The binder covered a largely hydrophobic surface of a peptidase C39 domain-containing protein from Chitinophaga, made up of an exposed strand edge, the neighbouring strands and a leucine-rich helix and loop. All structures and changes in binding described here were computed, and none was measured in the laboratory.

The target sequence was: MDMIQTSNPQSKKHPFPHCKQRGKTDDGPACLHILSTHFGKNFTPEYVRSLWATAESGSPLQDLGDAAGKIGFGTLGAKVSLADLLSLDLLPCIGYWDQRRFIVVYKIRGDKIYVSDPAAGLITLDKSDFLRGWTQDGEYGIMLYLDPSPPDF

The starting minibinder, of 68 residues, was: MTIRVLFPRNDRLSPAEILRSDPPLEVLSAEEEGDTVRARVRLRMRGKVFPFFAEMRAGRDYAPNREA

Predicted structure:
């Protein structure tokens, strides 16, 4: 049995939410739904998808940030290293994966990166696999940080 | 630490104006040089405060398109 594939099927306590995407373009809404659930909202997936109704920017990250803003999140998009990610310690946050889709990173412990992936569910990656998918250059990846603290959330 | 911040492309606002319009960031000072803004900022998020140097480059530091 090759254990490099990562998830621990024996774990029974996994408090972090997940939301399976409905299709290839539903990853953004799924990630936002995951984060909103984590921060105590009980939105339907359909309501969250509706936040994209006016999305015409051609930039999925901008559309996701705008949608998050509509429900009261403060947002910050940034290129960060893994060291920066650890120093800020603002998980969960939304990462840009394979330069084409979104995932949620919700915990980092040792060499393990814990991800709620709209395509794959709850998974655990080792550091090298995470950096391979998350970064373009092996050093910096894109994160969108969300803040539920603003009064409107 | 220095963090490259990302914003939508905006042909009407300078990089400094864009950076100052981002509510989770409080800009303490900013300098423009060519197409780059470097700013000392304070990020207030989730009840925490993080001082850092933000960098943004006009036309370069915006969100990527989905189909590269």
């Amino acid at each position: 049995m090759d254990m490099i594939q990562t998830s621990n099927p024996q774990s029974k306590k996994h408090p972090f939410p997940h939301c399976k995407q409905r299709g290839k373009t539903d990853d953004g809404p799924a990630c936002l739904h995951i984060l909103s659930t984590h921060f105590g909202k009980n939105f339907t997936p359909e309501y969250v998808r509706s936040l994209w109704a006016t999305a015409e920017s051609g930039s999925p990250l901008q559309d996701l940030g705008d949608a998050a803003g509509k429900i009261g999140f403060g947002t910050l998009g940034a290129k960060v290293s893994l060291a920066d990610l650890l120093s800020l310690d603002l998980l969960p946050c939304i990462g840009y994966w394979d330069q084409r889709r979104f995932i949620v990173v919700y915990k980092i412990r040792g060499d393990k990166i814990y991800v709620s992936d709209p395509a794959a569910g709850l998974i655990t990656l080792d550091k090298s696999d995470f950096l391979r998918g998350w970064t373009q250059d092996g050093e910096y990846g894109i994160m969108l940080y969300l803040d539920p603290s603003p009064p409107d959330f | 630490m220095t963090i490259r911040v990302l914003f939508p492309r905006n042909d009407r606002l300078s990089p400094a104006e864009i950076l100052r319009s981002d509510p989770p960031l409080e800009v303490l000072s900013a300098e423009e040089e060519g197409d780059t803004v470097r700013a000392r900022v304070r990020l207030r998020m989730r009840g925490k405060v993080f001082p850092f140097f933000a960098e943004m480059r006009a036309g370069r530091d915006y969100a990527p398109n989905r189909e590269a």

At the outset, binder R4 and L6 formed backbone hydrogen bonds with target K79 and G77, while binder V5, L25 and L43 gathered around target L76. Binder M45, R46 and F50 met the region around target L90.

Together, D22H and K48R were predicted to make the binder bind better. Loop residue D22 had only grazed target T75 and L76, whereas histidine hydrogen-bonded to the T75 backbone. On the fourth strand, R48 kept the lysine's hydrogen bond to the target D89 backbone but lost the salt bridge. Binder P23 also reached target F153. Neither change was tested alone, and both were carried forward in the incumbent, the best design so far.

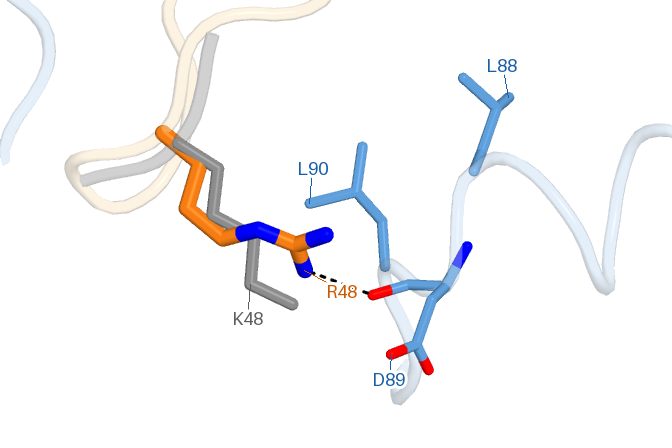
K48R beside target L88, D89 and L90, with the old side chain gray, the new one orange and target residues blue. Throughout, dashed lines are the polar contacts of just the one model drawn; the description keeps to bonds found in a majority of the models.

Introducing M45A and Y62A decreased predicted affinity relative to the incumbent. From the third strand, M45 had lain against target L90, Y145, L146 and D147; alanine reached only D147. Binder Y62, in a loop, lost its contact with target Q62 on truncation. Either loss of packing could have contributed.

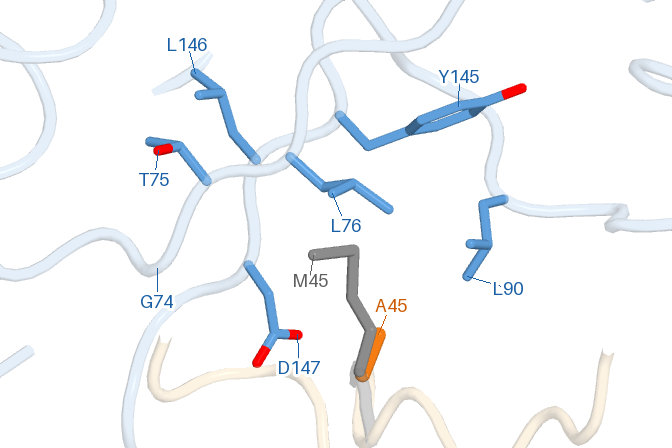
M45A with target L90, Y145, L146 and D147.

The L25F and Y62Q changes lowered the modelled affinity. Phenylalanine on the second strand still met target L76, but binder V5 no longer did, possibly through crowding. Glutamine at binder position 62 did not maintain the tyrosine's contact with target Q62.

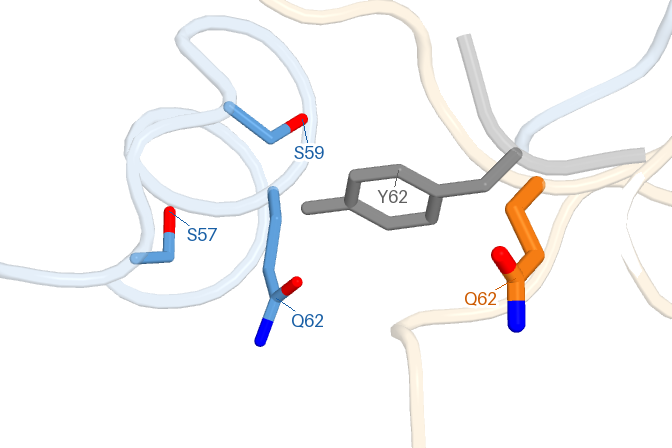
Binder Y62Q near target S57, S59 and Q62.

With R44Q and R46E, the binder was expected to bind more loosely. Position 44 was peripheral before and after. Loop residue R46, however, had rested against target F39, L90, P92 and D147 and hydrogen-bonded to the backbone of L90, L91, P92 and L146. Glutamate bonded only through its own backbone, to target D147 and S149. Its side chain cannot donate hydrogen bonds to carbonyls, a likely reason for the decline.

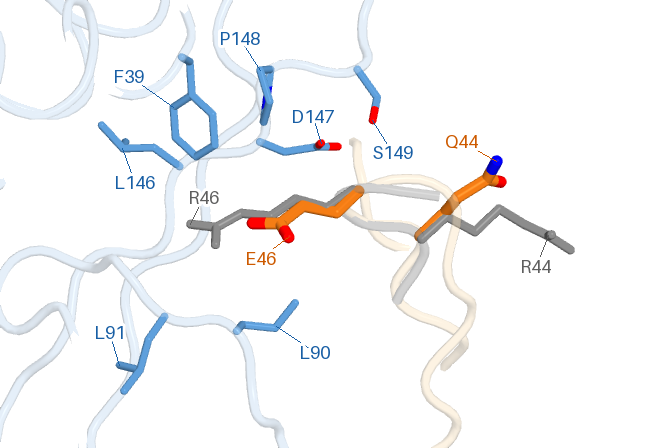
R46E and R44Q with target F39, L90, L91, L146, D147 and S149.

L6W with R44Q made predicted binding worse. Tryptophan preserved the backbone bond to target G77 but leaned on L61, abandoning the leucine's packing against target G77, A78 and I142. The ring may have fitted that site poorly, although a cost from R44Q could not be excluded.

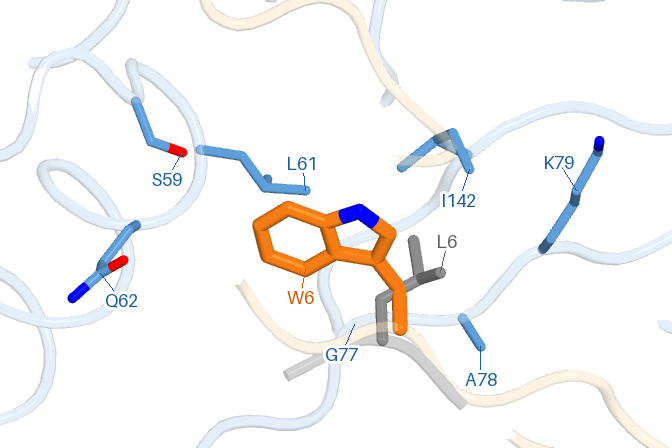
L6W among target L61, G77, A78 and I142.

Introducing R4E left the computed affinity about the same. This first-strand change removed a positive charge beside target K79 while retaining the packing and backbone hydrogen bond, which suggested that charge mattered little here. The incumbent kept R4.

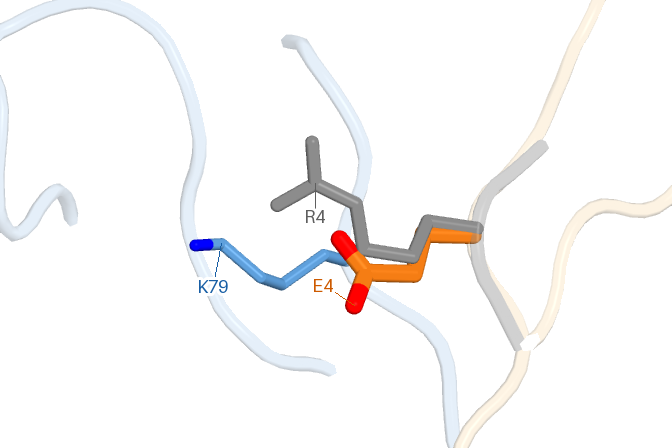
R4E beside target K79.

The V5N and M45K changes greatly decreased predicted affinity. V5 had contacted target L76, and M45 the patch around target L90 and Y145. The mutant could not be placed reliably on the target, so its contacts were unknown. Burying an amide and a charge at these hydrophobic sites would plausibly be costly.

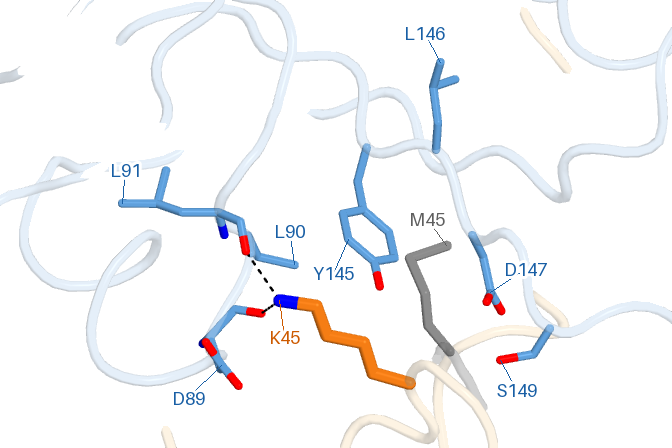
M45K with target L90, Y145, L146 and D147.

With P23D, the binder was predicted to bind much as before. The loop lost its contact with target F153, and binder L25 parted from target L76, so neither contact appeared essential. The change was not retained.

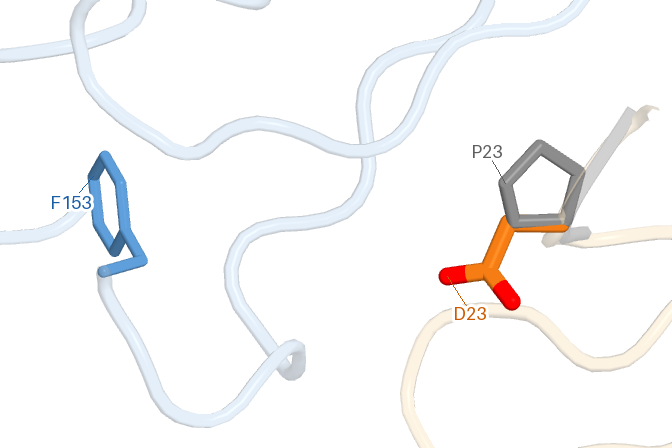
P23D near target F153.

A39V and N65L made modelled binding far worse. Position 39, on the third strand, had no stable target contact in either form, and loop residue N65 lost only a glancing approach to target G58 and Q99. The contacts did not explain so large an effect.

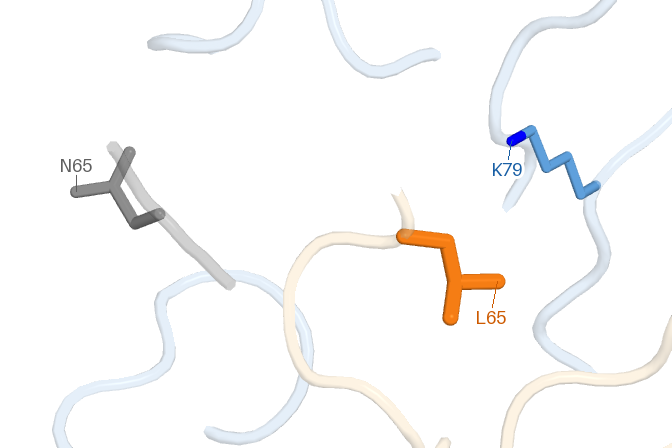
N65L and target K79, with the old binder superimposed on the new pose.

Introducing L6V and M45I decreased the expected affinity. Valine kept the backbone bond to target G77 and touched K79, but no longer reached I142. Isoleucine retained target L90 and D147 while losing Y145 and L146. Both β-branched replacements seemed to lack the reach of the original side chains.

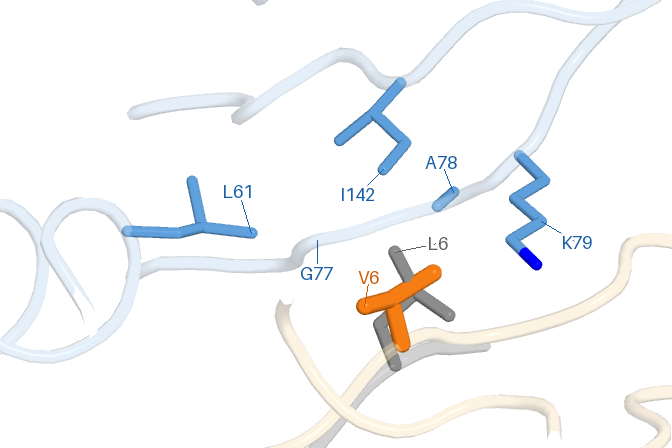
L6V with target G77, A78, K79 and I142.

The single change L25K sharply reduced predicted affinity. Lysine gave up the contact with target L76, and contacts shifted as far away as binder M45 and Y62. Because the P23D mutant had lost the same L76 contact harmlessly, the likelier cause was a charge disturbing the binder's hydrophobic cluster.

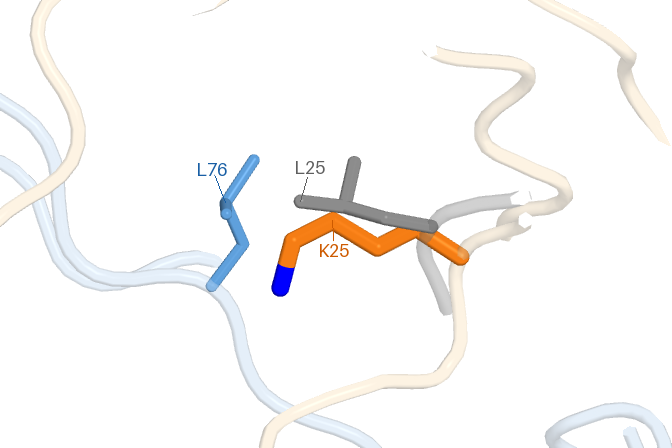
L25K beside target L76.

Once F50I was introduced, the binder was predicted to bind more tightly. Isoleucine on the fourth strand contacted target L88 and L90, as phenylalanine had, and binder R48 gained a hydrogen bond to the L88 backbone. The smaller hydrophobic side chain may have let this strand settle more snugly. F50I joined D22H and K48R in the incumbent.

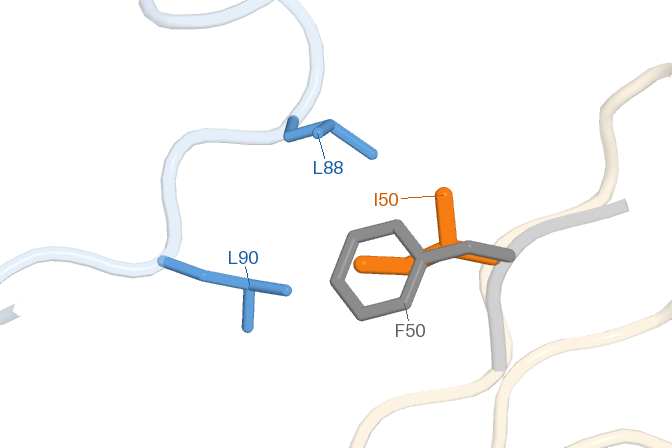
F50I against target L88 and L90.

L6M and I50T made computed binding worse. Methionine preserved the leucine's contacts and added target K79, whereas threonine lost target L90 and scarcely reached L88. This pointed to the polar residue at position 50, although the two changes were not separated.

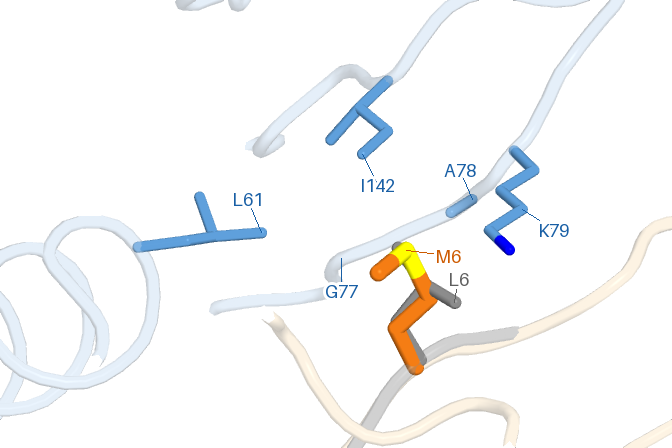
L6M with target G77, A78, K79 and I142.

Introducing R9K and A63M left predicted affinity essentially unchanged. Neither residue at loop position 9 engaged the target steadily. M63 extended the alanine's contact with target L61 to Q62, and binder R66 gained a backbone bond to target G58, but binder H22 lost its bond to target T75. These shifts may have offset each other, and the incumbent stood.

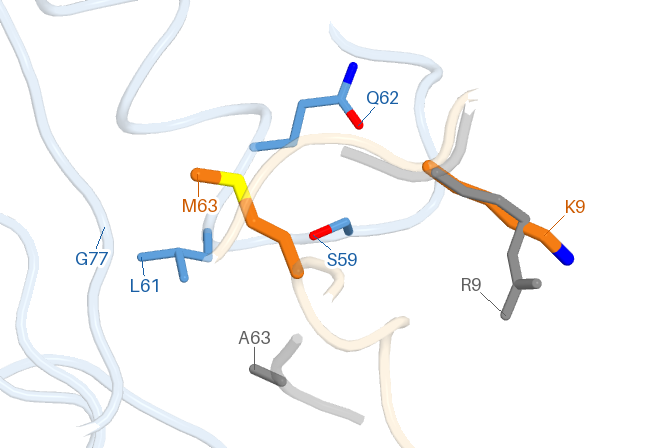
A63M and R9K near target S59, L61 and Q62, with the old binder superimposed on the new pose.

The V5Y and N65R changes greatly lowered the modelled affinity. Tyrosine still met target L76, but binder H22 lost its bond to adjacent target T75, perhaps displaced by the larger ring. N65 had rested on target G58 in this incumbent, whereas arginine only skimmed G58, S59 and P60. Either change could have been responsible.

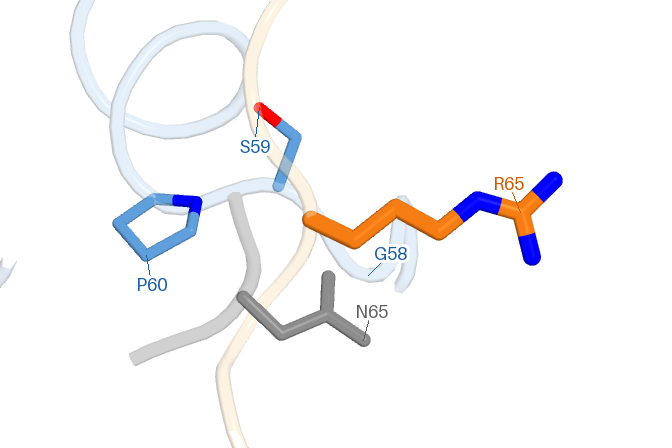
N65R near target G58, S59 and P60.

With F7Q and P24L, the binder was expected to bind more tightly. Position 7 made no lasting target contact in either form. Loop residue P24 had merely brushed target T75, whereas leucine lay across G74, T75 and P150. Binder H22 gained contact with target L76 as binder L25 lost it, and the binder R9 backbone bonded to target Q62 as binder P8 withdrew. The added leucine packing was the most direct explanation, though it was not isolated. Both changes were kept.

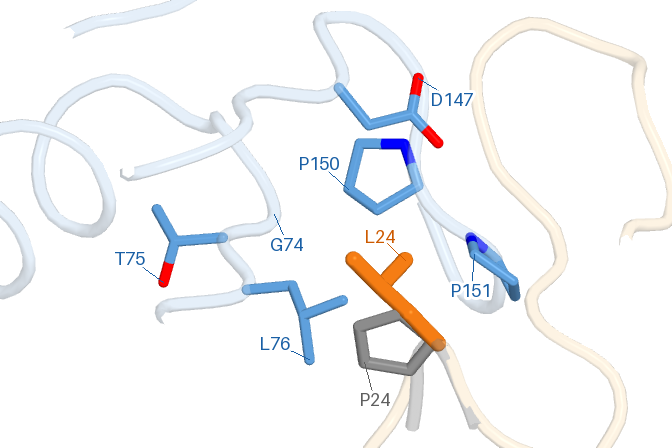
P24L with target G74, T75, L76 and P150.

The best design overall carried F7Q, D22H, P24L, K48R and F50I, and was predicted to bind far better than the start. Its sequence was: MTIRVLQPRNDRLSPAEILRSHPLLEVLSAEEEGDTVRARVRLRMRGRVIPFFAEMRAGRDYAPNREA

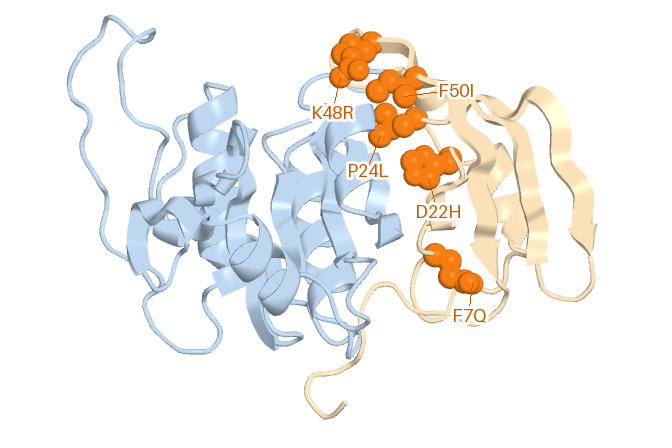
The final complex, with the target pale blue, the binder pale orange and side chains that differ from the start as orange spheres.

Taken together, the predictions favored a binder that paired its backbone with target G77 and K79 through positions 6 and 4, and covered the adjoining surface with aliphatic side chains of suitable size. These were binder V5 at target L76, L6 at target A78 and I142, L24 at target T75 and P150, M45 at target L90 and Y145, and I50 at target L90. They also favored side chains able to hydrogen-bond to the target backbone, most extensively binder R46, along with H22 and R48. Of these preferences, only isoleucine over phenylalanine at position 50 rested on a single change.

Acidic residues were tolerated at binder positions 4 and 23, whereas lysine in place of L25 was strongly disfavored. On the less certain evidence of paired changes, the predictions also argued against reversing the charge of R46, placing polar residues at positions 5, 45 or 50, adding aromatic bulk at 5, 6 or 25, shortening L6 or M45, and replacing Y62 or N65.